# Designing a minibinder against a thioredoxin domain-containing protein from Puniceicoccales

The target is a thioredoxin domain-containing protein from Puniceicoccales; the sequence used may be one domain of it: MKNHSLYLISAIFLASLLPTFAGEEGSSDKTDSDKTKFELSITRNLVRLEEGKLARVPQESLTSKDYYAIYYSAHWCPPCRKFTPKLVDFYNEAIGHHDNIEVIFVSSDQSEKKMEEYMEKTGMRWLALDYDKKDKKSSEKLNSFVGRGIPHLVVLDKNGKILSDSIVDGEYRGPYAVLEEFIELLH

The binder is a 94-residue minibinder, and the starting design was: MEQLLKDMENLGKYKEEVDELLGEYGVTFDEVYNLAPENYVEADDIIWFEVKLKSRKTGEFVKVFVILEGNKALVHVYSPVTDDSKEETYEIER

Both the structures and the outcomes below are computational: binding effects were predicted by scoring modelled interfaces, and nothing was measured.

## The site

The binder was modelled against the stretch around target W76, C77, P78 and P79, part of the CxxC motif that thioredoxin-like proteins typically use for redox chemistry. Target R81 and K82 follow on the same helix. Target Q110 and K114 lie to one side, and a segment from E171 to Y176 lies to the other. The surface therefore offers aromatic rings and prolines, ringed by positive charge.

The starting design met it mostly with β-strands. On strand 3, binder F65 sat against W76, C77, P78 and P79, with K63 against W76 and I67 against P78, P79 and K82. On strands 1 and 2, V41 touched Y172, A43 touched Y176, I46 touched K82, and W48 covered P79, P175 and Y176.

Polar contacts framed this core. Binder E69, D83 and E87 formed salt bridges with target K82, K114 and R81. The side chain of H76 hydrogen-bonded to the backbone of W76, Y78 hydrogen-bonded to Q110, and the backbone of P80 also bonded to Q110.

Each mutant below is compared with the working design, meaning the best one so far.

## Trial 1: H76W

The replacement H76W, on strand 4, was predicted to bind far more weakly than the starting design, so H76 stayed. The histidine had rested against target P78 and hydrogen-bonded to the backbone of W76. The model gave no dependable placement for the tryptophan mutant, so its new contacts cannot be read. A likely reason is size: tryptophan is much bulkier than histidine, and this spot is close to the target.

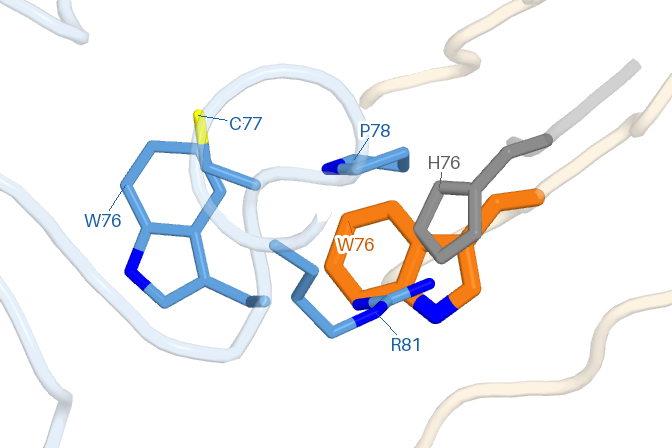
Close-up of H76W, with the old side chain in gray, the new one in orange and target residues W76, C77, P78 and R81 in blue. The close-ups each come from a single predicted structure, whose polar contacts are dashed; the text follows the consensus of the predictions, so the two can differ.

## Trial 2: W48L

On strand 2, W48 was replaced by leucine, W48L. Predicted affinity fell sharply, and the tryptophan was kept. W48 had lain across target P79, P175 and Y176, a broad nonpolar patch. With leucine the interface was no longer modelled reliably. Leucine is smaller and has no aromatic ring, which probably left this patch poorly covered.

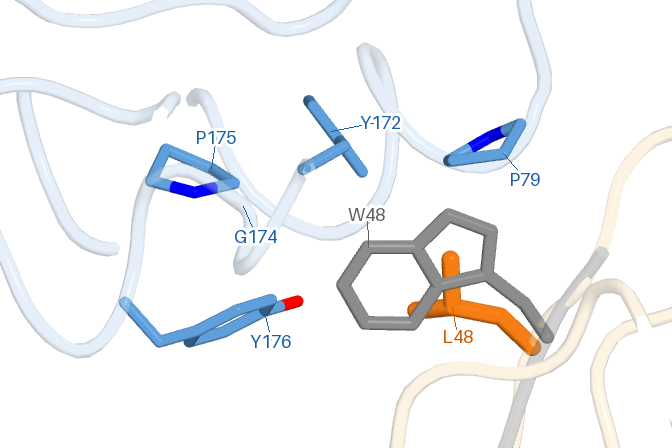
Close-up of W48L, with target residues P79, Y172, G174, P175 and Y176.

## Trial 3: Y78M

The replacement Y78M, on strand 4, was computed to be strongly unfavorable, and the working design was still the starting one. Y78 had done two jobs, stacking its bulk against target W76 and hydrogen-bonding to Q110. Methionine can fill space, but it lacks both the ring and the hydroxyl. Losing the hydroxyl may have mattered, though the uncertain model of the mutant shows no contacts to confirm it.

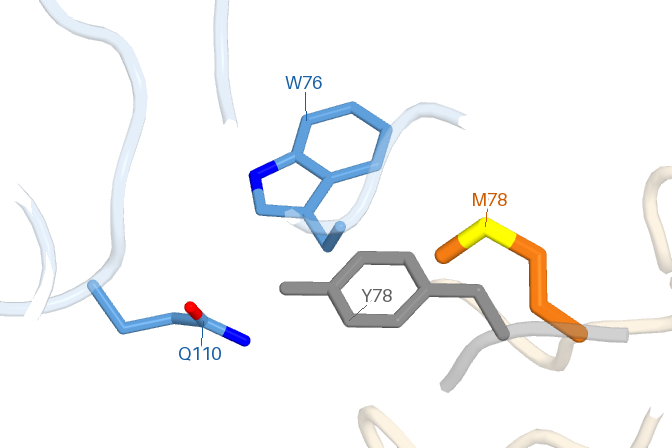
Close-up of Y78M, with target residues W76 and Q110.

## Trial 4: W48Y

Position 48 was changed again, this time to tyrosine: W48Y. This mutant was predicted to bind more tightly, and it became the working design. Tyrosine kept the contact with target P79, gave up those with P175 and Y176, and gained a hydrogen bond to Y172. Elsewhere, binder L74 came to rest on P78, while I67 lost its contact with K82. A ring that also carries a polar hydroxyl may suit this mixed spot better than a larger, mostly nonpolar one.

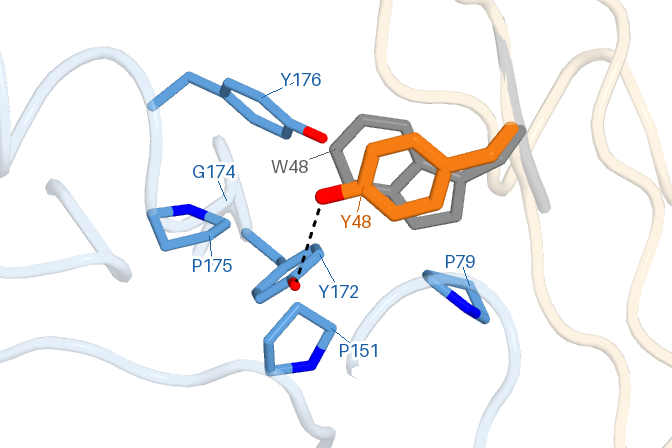
Close-up of W48Y, with target residues P79, P151, Y172, G174, P175 and Y176.

## Trial 5: F65M/E69I

Two strand 3 positions changed together, F65M and E69I. The pair was expected to hurt binding badly, and neither was carried forward. F65 had touched target W76, C77, P78 and P79, more residues than any other binder side chain, and E69 had formed a salt bridge with K82. The mutant had no trustworthy pose. Isoleucine cannot pair with a lysine's charge and methionine has no ring, but this trial alone could not say which change did the harm.

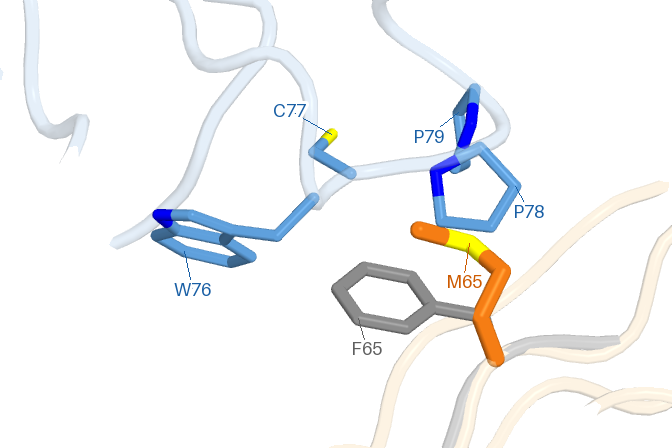
Close-up of F65M, laid onto the earlier design's pose, with target residues W76, C77, P78 and P79.

## Trial 6: L35E

The replacement L35E fell on helix 2, away from the interface. Predicted affinity was higher, and the working design now carried W48Y and L35E. Neither the leucine nor the glutamate made a steady contact with the target. The only differences at the interface were indirect: V41 now also touched target G174, and Y48 touched P151. These small shifts do not really explain the gain, so its cause remains open.

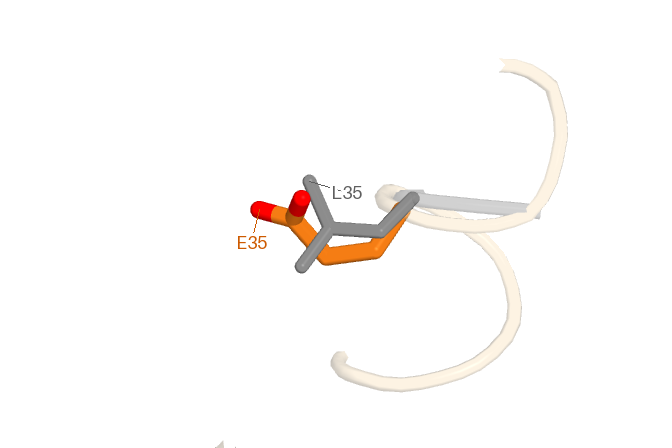
Close-up of L35E on helix 2, where no target residue is near enough to be drawn.

## Trial 7: V41Y

On strand 1, V41 was replaced by tyrosine, V41Y. The mutant was predicted to bind much more weakly, and V41 was retained. Valine had been packed among target Y172, R173 and G174. Tyrosine kept all three and added Y176, yet A43 lost its own contact with Y176 and Y48 lost P151. The larger side chain probably crowded its neighbors, so a longer contact list at one position did not mean a better interface.

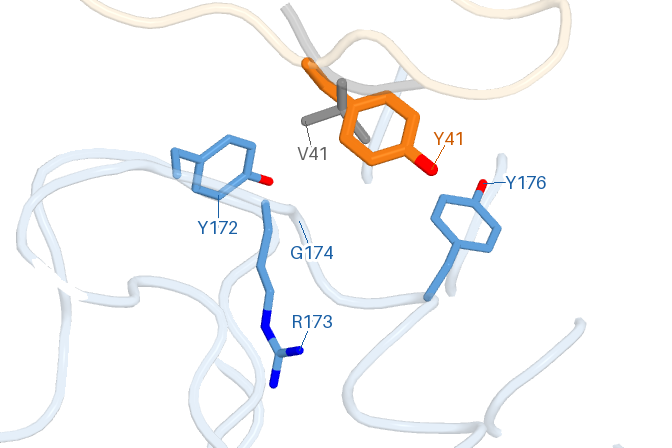
Close-up of V41Y, with target residues Y172, R173, G174 and Y176.

## Trial 8: Y78F

Phenylalanine replaced tyrosine in Y78F, a change that removes only the hydroxyl. Predicted affinity dropped steeply, and Y78 remained. The phenylalanine still lay against target W76 and touched Q110, but the hydrogen bond to Q110 was gone. Because the ring was preserved, this mutant points to the hydroxyl as the feature that mattered, in keeping with the earlier result for Y78M.

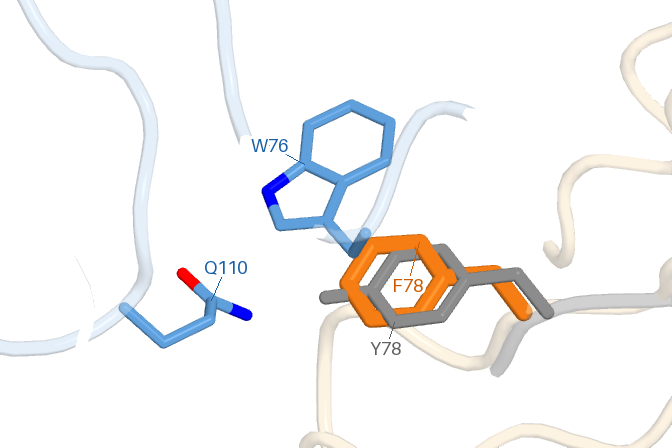
Close-up of Y78F, with target residues W76 and Q110.

## Trial 9: D83W

On strand 5, the replacement D83W was computed to be highly unfavorable, leaving the working design unchanged. D83 had formed a salt bridge with target K114 and had also touched Q110. Tryptophan is large and uncharged, and its modelled interface was too uncertain to interpret. The loss of a negative charge facing a lysine is the simplest explanation, although the added bulk may have contributed.

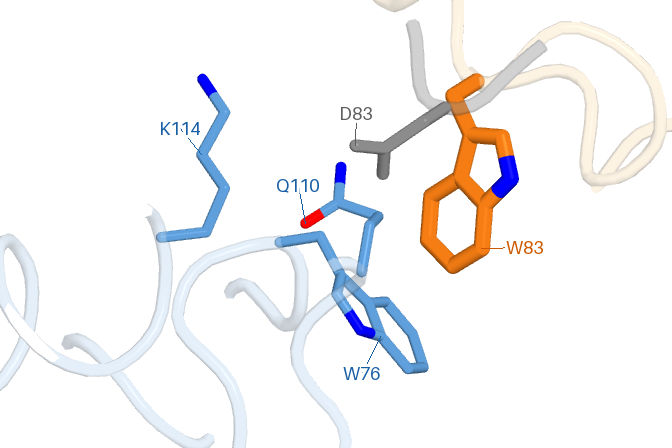
Close-up of D83W, with target residues W76, Q110 and K114.

## Trial 10: E87L

Further along strand 5, glutamate gave way to leucine in E87L. This was expected to hurt binding severely, and E87 was kept. The glutamate's one recorded contact was a salt bridge with target R81. Leucine is of similar size but has no charge to offer the arginine, which probably accounts for the drop. No reliable pose was available to show what the leucine did instead.

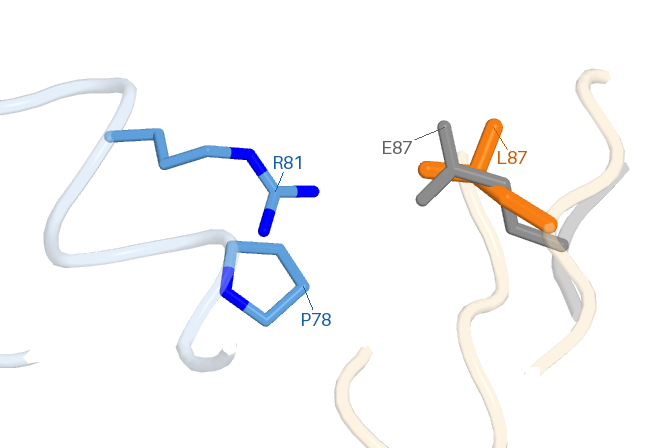
Close-up of E87L, laid onto the earlier design's pose, with target residues P78 and R81.

## Trial 11: A43D

The replacement A43D put an acid on strand 1. Predicted affinity was far lower, and the alanine stayed in place. Both side chains touched the same target residue, Y176, so the contact list alone does not account for the result. The likelier issue is character: aspartate brings a negative charge to a spot where a small nonpolar group had rested against an aromatic ring.

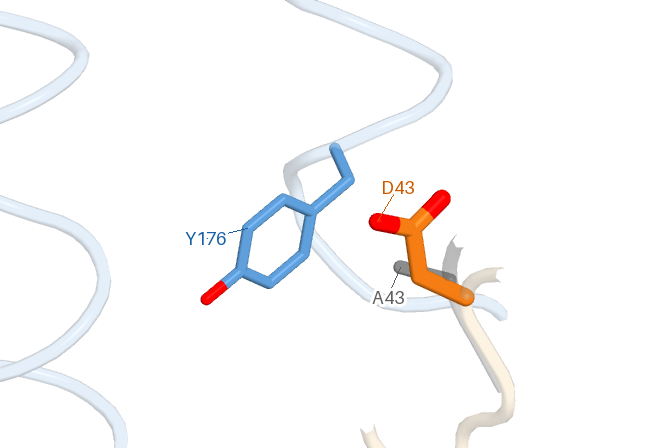
Close-up of A43D, with target residue Y176.

## Trial 12: Y48F/K63R

Two replacements were made together, Y48F on strand 2 and K63R on strand 3. The mutant was predicted to bind far more weakly, and neither change was adopted. Phenylalanine kept the contacts with target P79 and P151 and added Y176, but it lost the hydrogen bond to Y172. Arginine touched W76 just as lysine had. The missing hydroxyl at position 48 is the clearest visible loss, though K63R cannot be cleared of blame.

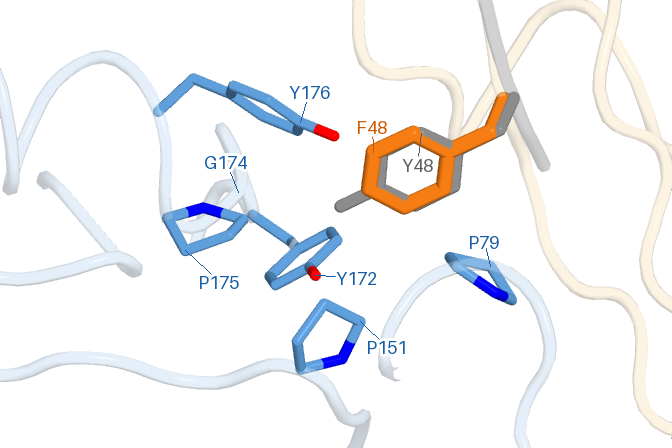
Close-up of Y48F, with target residues P79, P151, Y172, G174, P175 and Y176.

## Trial 13: F65N/E69D

Strand 3 was altered at the same two positions as before, now with F65N and E69D. The pair was computed to be strongly unfavorable, so F65 and E69 both remained. Asparagine is small and polar, a poor substitute for a ring set among target W76, C77, P78 and P79. Aspartate keeps the negative charge that faced K82 but is shorter. The model did not settle on a usable pose, and the two effects could not be separated.

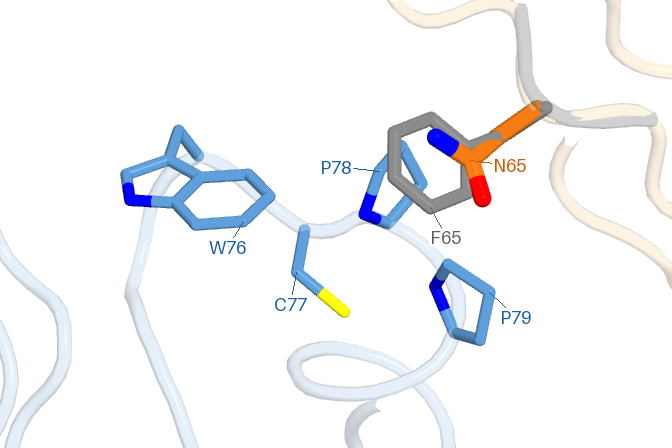
Close-up of F65N, laid onto the earlier design's pose, with target residues W76, C77, P78 and P79.

## Trial 14: F65M

Here F65M was tested by itself. Predicted affinity again fell sharply, and the phenylalanine was kept. This isolates the position: with E69 intact, swapping F65 for methionine was enough to cause a large predicted loss. Methionine is nonpolar, so greasiness alone evidently did not suffice; the flat aromatic ring was probably what target W76 and the neighboring prolines favored. The interface of this mutant was not confidently modelled either.

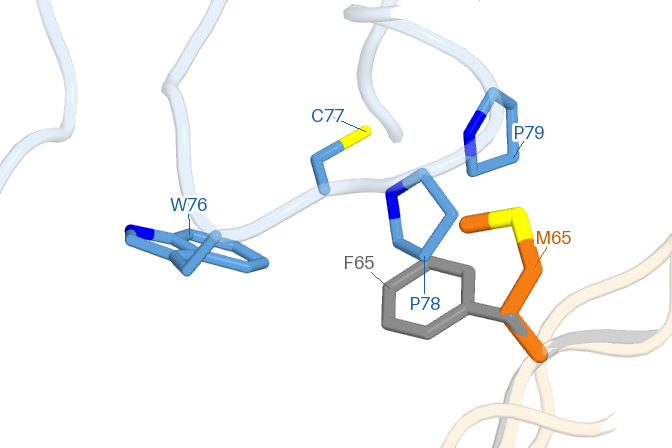
Close-up of F65M, laid onto the earlier design's pose, with target residues W76, C77, P78 and P79.

## Trial 15: V41Q

The replacement V41Q was predicted to weaken binding greatly, and the working design still held V41. The valine had nestled against target Y172, R173 and G174, whereas the glutamine mutant gave no pose worth reading. Glutamine is both longer and more polar than valine. Along with the result for V41Y, this suggests that the position favors a compact side chain.

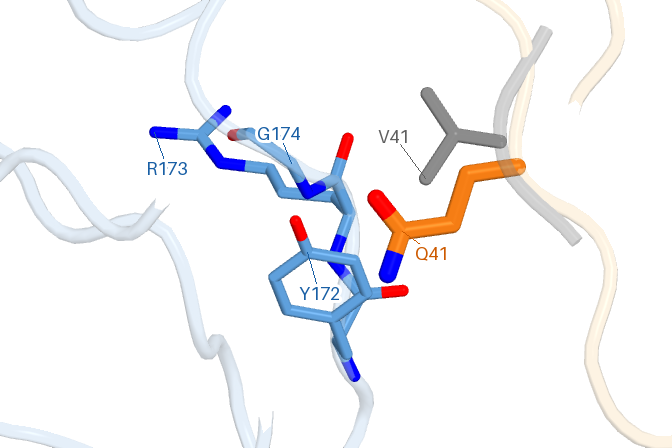
Close-up of V41Q, laid onto the earlier design's pose, with target residues Y172, R173 and G174.

## Trial 16: F65N/I67P

Two strand 3 residues changed at once, F65N and I67P. The mutant was expected to bind much more poorly, and both were discarded. The binder was modelled in a different pose, in which neither position held a steady contact with the target. Before, F65 had covered W76, C77, P78 and P79, and I67 had touched P78 and P79. Proline commonly disrupts β-strands, which may have added to the loss of the phenylalanine ring, but the shares cannot be divided.

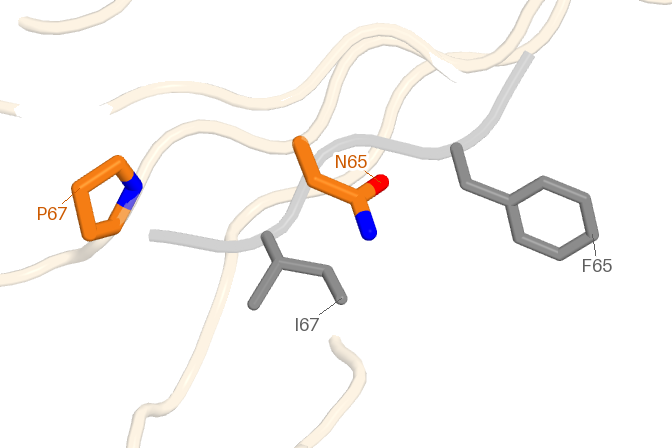
Close-up of F65N/I67P, with the old binder laid onto the new pose and no target residue near enough to be drawn.

## Trial 17: I46L/H76S

The last mutant paired I46L on strand 2 with H76S on strand 4. It was predicted to bind much more tightly, and both replacements entered the working design. Leucine kept the contact with target K82 and added one with Y176. Serine still touched P78 but gave up the histidine's hydrogen bond to the backbone of W76. The added contact with Y176 may have helped, but the trial does not show how much each replacement contributed.

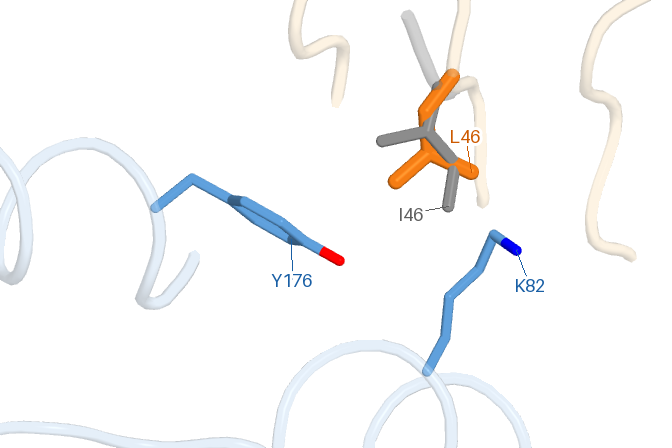
Close-up of I46L, with target residues K82 and Y176.

## The best design

The best design carried L35E, I46L, W48Y and H76S, and its predicted affinity was far higher than that of the starting design. Its sequence is: MEQLLKDMENLGKYKEEVDELLGEYGVTFDEVYNEAPENYVEADDLIYFEVKLKSRKTGEFVKVFVILEGNKALVSVYSPVTDDSKEETYEIER

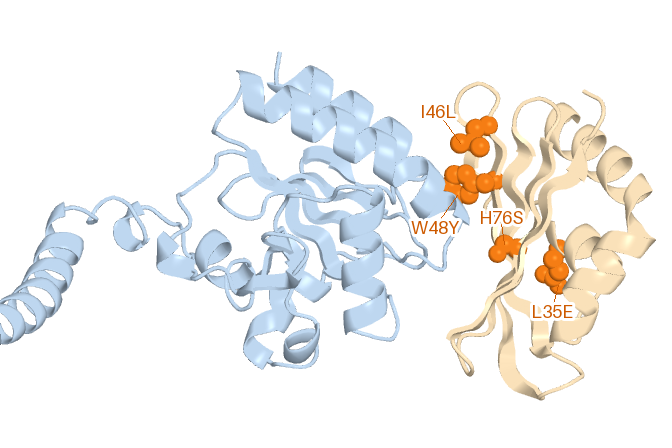
The whole final complex, with the target in pale blue, the binder in pale orange and the side chains that differ from the start as orange spheres.

## What this target wants from a binder

The predictions favor an aromatic center with polar and charged residues around it. F65 is the anchor, against target W76, C77, P78 and P79. Methionine alone failed there, and asparagine fared badly in both pairs that included it, so keep the phenylalanine.

Positions 78 and 48 appear to want tyrosine, a ring with a hydroxyl. At 78 the evidence is clean, since phenylalanine alone was much worse. At 48, tyrosine beat tryptophan, while leucine did poorly; phenylalanine also did, but only alongside K63R.

Keep the side chains facing the Y172 to Y176 segment compact and nonpolar: valine at 41 and alanine at 43. Leucine at 46 and serine at 76 are favored as a pair, not proven singly. Tryptophan at 76 is best avoided.

Acids suit the target's positive rim. D83 facing K114 and E87 facing R81 should stay, as their uncharged replacements were predicted to be costly. E69 facing K82 probably belongs with them, but it was only ever changed together with F65. I67 is similarly unresolved, though proline there is a poor bet.

Finally, L35E shows that a position away from the interface can matter to the prediction for reasons the contacts do not reveal, and V41Y shows that more contacts do not guarantee a better predicted binder.